Fitting an antibody Fv to the helical face of a Streptomyces nucleic acid-binding protein

The site posed a problem of mixed chemistry. Its helices displayed leucine, isoleucine and valine among charged and polar side chains, so a binder had to cover nonpolar surface without stranding groups that needed water or a hydrogen-bond partner. All structures and binding outcomes described here were computed, and none was measured experimentally.

Target sequence: MSTDFPDDLVQLQRDLHATTADLKAFLDQHPGSPEPTDGWTDRPGEGYWRDRQREPSPGWSDDDKAREQELRQQLLDLIDQVHTHPYWESLTGPDLVKARMKLKHVDDEPDEG

Starting Fv: VH: QVQLVQSGAEVKKPGSSVKVSCKASGGTSSNYFISWVRQAPGQGLEWMGWIDLFYEYENYAQKFQGRVIITADESSNTAYMELNSLKSEDTAVYYCAKNTYKPSSKSPGHLYLVFDIWGQGTMVTVSS VL: DIVLTQTPLSLPVSLGDQASISCRSSQSLLSYKHKIFGHWYLQKPGQSPKLLIYKDSNRLSGVPDRFSGSGSGTDFTLKISRVEAEDLGVYFCSQSYGALYATFGAGTKLELK

Numbering runs sequentially along each chain, without an antibody numbering scheme. Antibody residues are labelled heavy-chain or light-chain, and unlabelled residues belong to the target.

In the starting model, heavy-chain Phe54, Tyr55 and Tyr57, all in CDR-H2, lay across the target helices. CDR-H3 reached the target's Asp80, His83 and Thr84, while CDR-L3 met its Leu76. Each candidate was compared with the parent sequence, meaning the best design up to that point.

1. Heavy-chain p.Asn31Ile + p.Leu111Pro left the modelled interaction about level, and the parent sequence stayed. In CDR-H1, the isoleucine kept the asparagine's contact with His83 and added Arg100. In CDR-H3, the proline gave up the leucine's contact with Leu76. The gain and loss may have cancelled, or both may have mattered little.

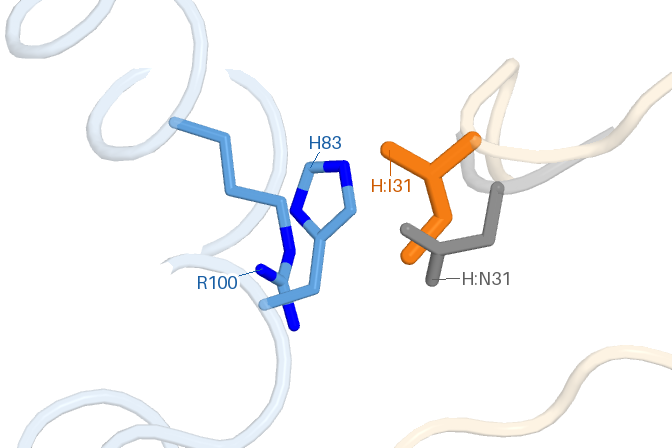
Heavy-chain p.Asn31Ile is shown with target His83 and Arg100, with old side chains gray, new ones orange and target residues blue in the close-ups. In every panel, a dashed line is a polar contact in that particular model; the description keeps to bonds found in a majority of the models.

2. With heavy-chain p.Tyr57Arg + p.Asn59Asp, the candidate came out far behind in the prediction. The tyrosine had rested against Leu23 and Leu75, and both original residues had hydrogen-bonded to Arg72. No reliable binding arrangement emerged. A positive charge beside two leucines and an arginine was a plausible liability, although the two substitutions were not separated.

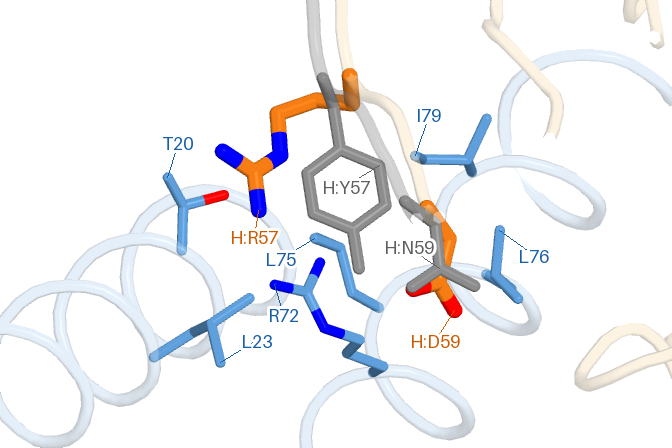
Heavy-chain p.Tyr57Arg + p.Asn59Asp is shown with target Thr20, Leu23, Arg72, Leu75, Leu76 and Ile79.

3. Heavy-chain p.Phe54Met + p.Gly109Lys + p.His110Leu, with light-chain p.Leu30Glu, made the modelled interaction much weaker. The phenylalanine had contacted Arg100, Met101 and Lys104; as the Fv shifted, methionine lost Lys104 and gained Val97. The lysine lacked the glycine's backbone hydrogen bond to Asp80, and the new leucine and glutamate made little or no contact. Heavy-chain Tyr55 also lost Gln13 and Leu16, so the damage appeared widely spread.

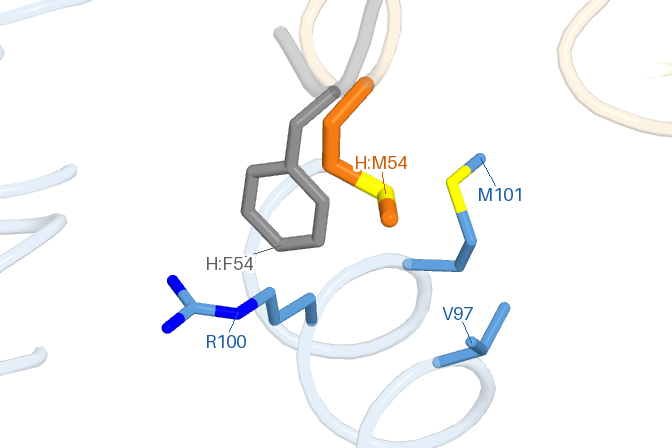
Heavy-chain p.Phe54Met is shown with target Val97, Arg100 and Met101, the old binder overlaid on the new pose.

4. Heavy-chain p.Phe54Met + p.Leu111Thr was far inferior by the score. Methionine retained Arg100 and the backbone hydrogen bond to Lys104, but no longer packed against Met101 or Lys104. Threonine lost Leu76. Since candidate 1 had tolerated losing that leucine contact, suspicion fell on removal of the flat aromatic ring, without proof.

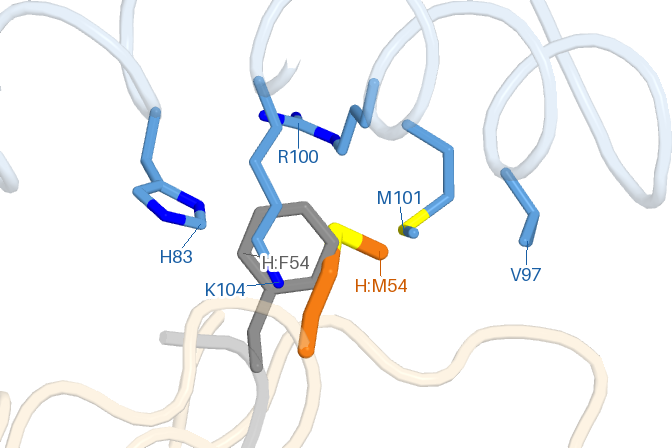
Heavy-chain p.Phe54Met is shown with target His83, Val97, Arg100, Met101 and Lys104.

5. Heavy-chain p.Asn31Asp + p.Pro103Arg + p.Ser105Asp, with light-chain p.Ala99Ile, fell far behind in the prediction. Two salt bridges formed, from heavy-chain Asp31 to Arg100 and from heavy-chain Arg103 to Glu89, replacing contacts with His83. The serine's contacts with Thr84, Pro86 and Glu89 vanished, and heavy-chain Tyr55 lost Gln13 and Leu16. The isoleucine touched Leu76, as alanine had. The new ion pairs apparently could not repay the losses.

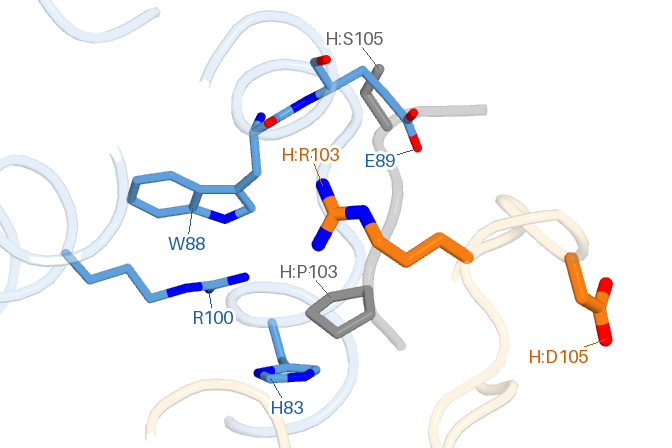
Heavy-chain p.Pro103Arg + p.Ser105Asp is shown with target His83, Trp88, Glu89 and Arg100, the old binder overlaid on the new pose.

6. After heavy-chain p.Tyr101Leu + p.Ser104Ala, the modelled interaction got weaker. The CDR-H3 tyrosine had hydrogen-bonded to Asp80 and lain against both it and His83, whereas leucine kept only His83. Serine and alanine alike merely grazed the target. Losing the Asp80 bond, along with neighbouring loop contacts to His83 and Pro86, may have accounted for the decline.

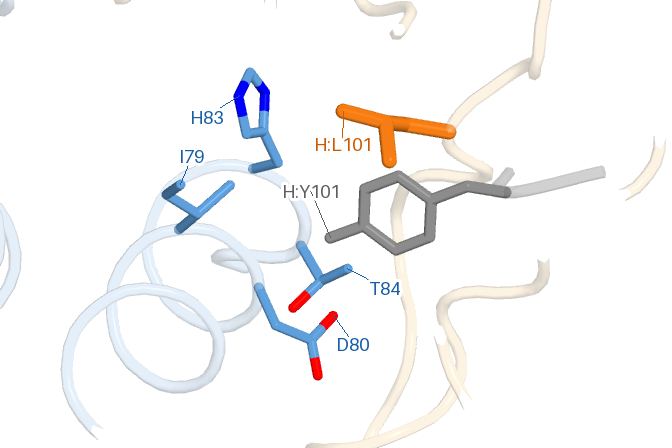
Heavy-chain p.Tyr101Leu is shown with target Ile79, Asp80, His83 and Thr84.

7. Heavy-chain p.Tyr57Val + light-chain p.Ala99Ile came out ahead in the prediction and became the parent sequence. Valine gave up the tyrosine's contacts with Leu23 and Arg72, kept Leu75 and gained Ile79, while the CDR-L3 isoleucine lay against Leu76 and Ile79. The Fv shifted: heavy-chain Asp52 now hydrogen-bonded to His83, heavy-chain Leu111 sat against Asp80, His83 and Thr84, and heavy-chain Tyr101 lost steady contact. The two branched side chains probably suited the aliphatic patch, though neither was tested alone.

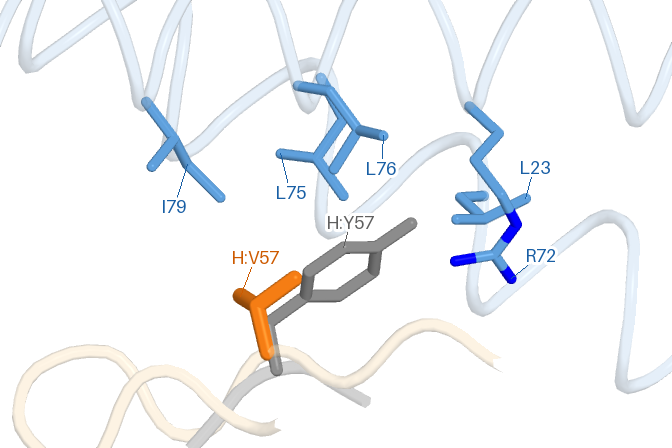
Heavy-chain p.Tyr57Val is shown with target Leu23, Arg72, Leu75, Leu76 and Ile79.

8. The modelled interaction became much weaker with heavy-chain p.Asn31Asp + p.Leu111Val. The aspartate only brushed Arg100, where asparagine had made no steady contact. Valine kept Asp80 but lost the leucine's backbone hydrogen bond to it and its packing against His83 and Thr84. In the new arrangement, this CDR-H3 position seemed to need leucine's reach and shape.

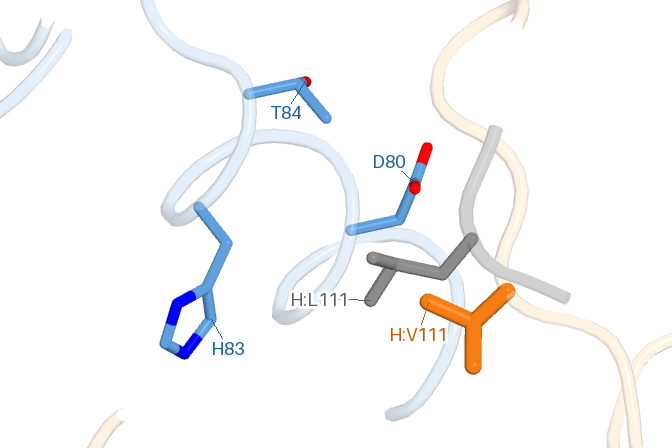
Heavy-chain p.Leu111Val is shown with target Asp80, His83 and Thr84.

9. Heavy-chain p.Asn31Asp + p.Thr100Leu + p.Tyr101Met, with light-chain p.Leu100Arg, proved superior by the score, and all four were carried into the parent sequence. The first two positions made no steady target contact before or after. Methionine reached His83, which the tyrosine no longer did. Light-chain Arg100 preserved the Leu76 contact and added a hydrogen bond to Gln73, plausibly because arginine has a nonpolar stem and a polar tip. Heavy-chain Gly109 also gained a backbone bond to Thr84. Credit could not be assigned to one substitution.

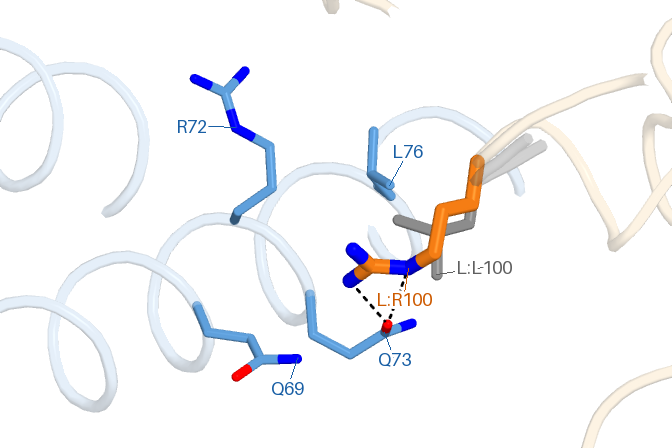
Light-chain p.Leu100Arg is shown with target Gln69, Arg72, Gln73 and Leu76.

10. Heavy-chain p.Asp52Trp + p.Tyr55Ser + p.Asn59Tyr + p.Met101His was markedly inferior by the score and gave no dependable model of the complex. The aspartate and methionine had both engaged His83, while the asparagine had been marginal. Heavy-chain Tyr55 had hydrogen-bonded to Gln13 and covered Leu16, Ile79, Val82 and His83. Removing that ring while adding bulk nearby probably spoiled the fit.

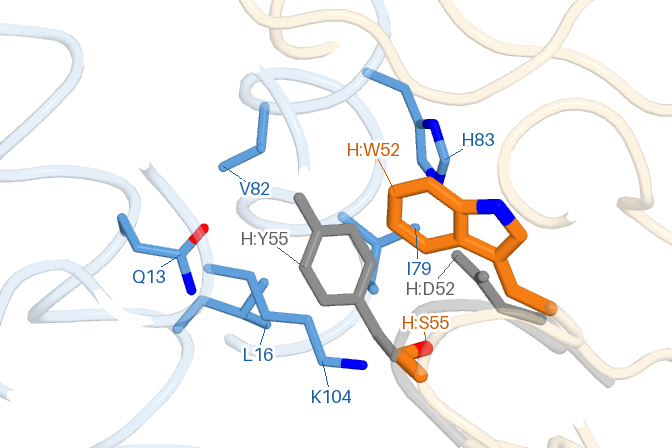
Heavy-chain p.Tyr55Ser + p.Asp52Trp is shown with target Gln13, Leu16, Ile79, Val82, His83 and Lys104, the variant overlaid on the earlier design's pose.

11. The prediction put heavy-chain p.Phe54Glu + p.Met101Ser behind the parent sequence. Glutamate formed a salt bridge with Arg100 and kept the backbone bond to Lys104, but surrendered the ring's packing against Arg100, Met101 and Lys104. Serine lost His83. Charge pairing seemed an inadequate exchange for the two nonpolar side chains.

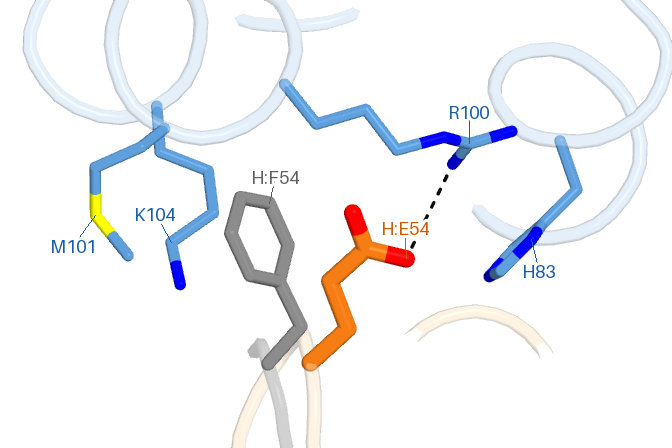
Heavy-chain p.Phe54Glu is shown with target His83, Arg100, Met101 and Lys104.

12. Heavy-chain p.Ser30Asn + p.Tyr55His + p.Leu111Arg, with light-chain p.Ile99Val, greatly weakened the modelled interaction. Histidine retained only Leu16 of the tyrosine's partners, arginine scarcely reached Asp80 and lost His83 and Thr84, and valine kept Leu76 but lost Ile79. The asparagine, like serine, stayed peripheral. The Fv moved and gained salt bridges to Arg72 and Arg100, which apparently could not replace the lost packing.

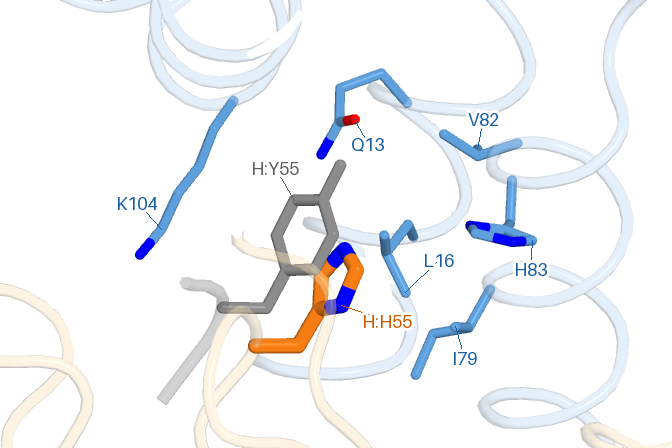
Heavy-chain p.Tyr55His is shown with target Gln13, Leu16, Ile79, Val82, His83 and Lys104.

13. Heavy-chain p.Ser30Asp + p.Asp52Tyr + p.Gly109Tyr, with light-chain p.Arg100Asn, finished far behind in the prediction. In a shifted complex, the new aspartate touched His83 and heavy-chain Tyr52 met Ile79. However, the replaced aspartate, glycine and arginine took with them hydrogen bonds to His83, Thr84 and Gln73, respectively. The short asparagine also missed Leu76. These combined losses probably outweighed the new contacts.

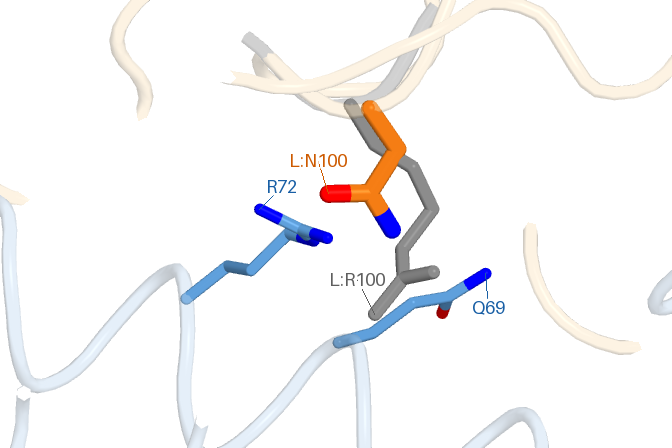
Light-chain p.Arg100Asn is shown with target Gln69 and Arg72, the old binder overlaid on the new pose.

14. Heavy-chain p.Gly109Asn + p.Leu111Gln was inferior by the score. Asparagine hydrogen-bonded to the Thr84 backbone, replacing the bond made by glycine. Glutamine preserved the leucine's contacts except for His83. Elsewhere, heavy-chain Tyr55 and light-chain Ile99 both lost Ile79, suggesting that a more polar CDR-H3 had disturbed the adjacent nonpolar packing.

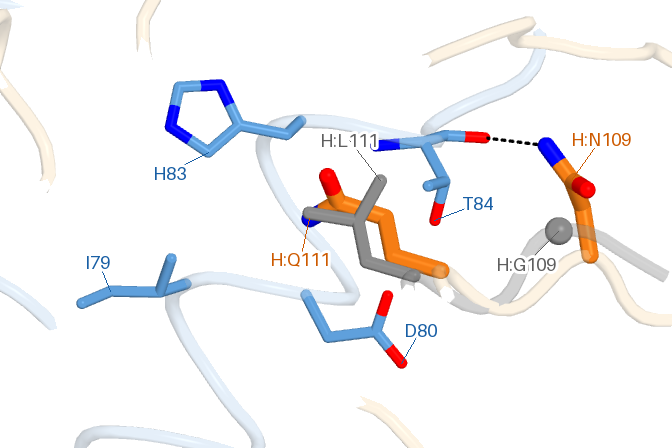
Heavy-chain p.Leu111Gln + p.Gly109Asn is shown with target Ile79, Asp80, His83 and Thr84.

15. With heavy-chain p.Tyr55Phe + p.Met101Gln, the modelled interaction was weaker. Phenylalanine kept all the tyrosine's packing but, lacking a hydroxyl, could not bond to Gln13. Glutamine lost the methionine's contact with His83. Either loss, or both, could have been responsible.

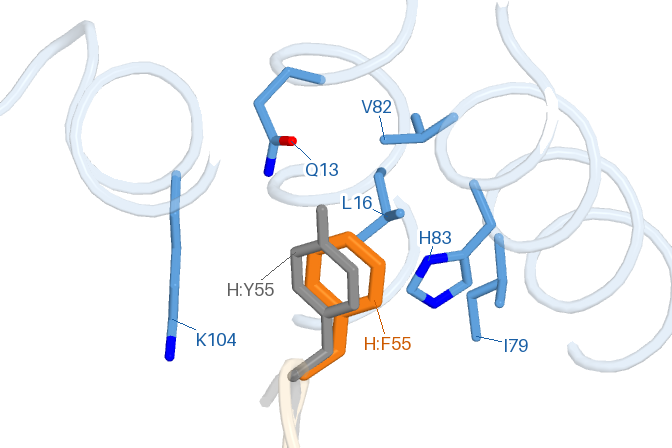
Heavy-chain p.Tyr55Phe is shown with target Gln13, Leu16, Ile79, Val82, His83 and Lys104.

16. Heavy-chain p.Thr28Glu + p.Tyr55Thr, with light-chain p.Lys33Glu + p.Ile99Ser, came out far behind in the prediction. Heavy-chain Glu28 lost the Val97 contact, and the CDR-L1 position stayed clear of the target. The new threonine held only Leu16, while serine lost Ile79 and just skimmed Leu76. As the Fv shifted, heavy-chain Phe54 left Met101 and Lys104 for Val82 and His83, perhaps filling space vacated by the tyrosine.

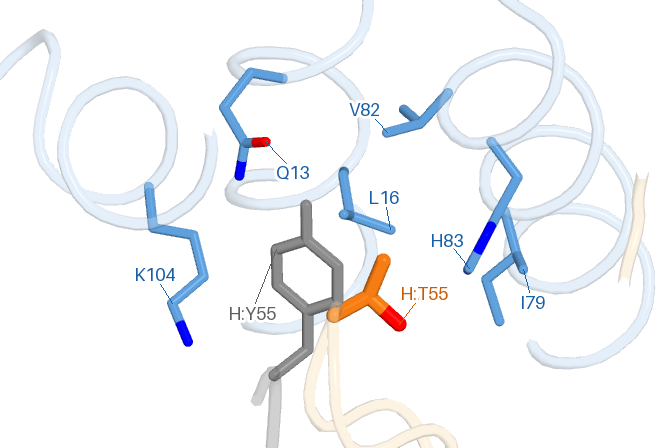
Heavy-chain p.Tyr55Thr is shown with target Gln13, Leu16, Ile79, Val82, His83 and Lys104.

The best design overall was candidate 9, predicted with a confident interface and far superior to the start by the score. It carried heavy-chain p.Asn31Asp + p.Tyr57Val + p.Thr100Leu + p.Tyr101Met and light-chain p.Ala99Ile + p.Leu100Arg.

Final Fv: VH: QVQLVQSGAEVKKPGSSVKVSCKASGGTSSDYFISWVRQAPGQGLEWMGWIDLFYEVENYAQKFQGRVIITADESSNTAYMELNSLKSEDTAVYYCAKNLMKPSSKSPGHLYLVFDIWGQGTMVTVSS VL: DIVLTQTPLSLPVSLGDQASISCRSSQSLLSYKHKIFGHWYLQKPGQSPKLLIYKDSNRLSGVPDRFSGSGSGTDFTLKISRVEAEDLGVYFCSQSYGIRYATFGAGTKLELK

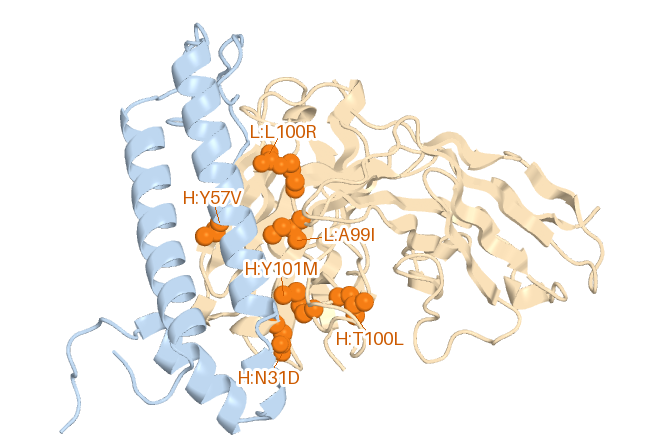
The whole final complex is shown with the target pale blue, the binder pale orange and side chains differing from the start as orange spheres.

The predictions favored nonpolar coverage of the helices, edged with hydrogen bonds. Heavy-chain Tyr55 supplied a ring for Leu16, Ile79, Val82 and His83 and a hydroxyl for Gln13, while heavy-chain Phe54 covered Arg100, Met101 and Lys104. Branched side chains at heavy-chain 57 and light-chain 99 suited Leu75, Leu76 and Ile79, and light-chain Arg100 spanned Leu76 and Gln73. Around Asp80, His83 and Thr84, the favored set was heavy-chain Asp52, Met101, Gly109 and Leu111. Heavy-chain framework contacts with the target's Trp40, Asp42, Arg52 and Arg54 completed the interface but were never varied directly.

Because substitutions always came in groups, these preferences remained inferences. The predictions argued against replacing either of the two CDR-H2 rings at heavy-chain 54 and 55, adding bulk at heavy-chain 52 or 109, making heavy-chain 111 shorter or polar, and trading nonpolar contact for salt bridges.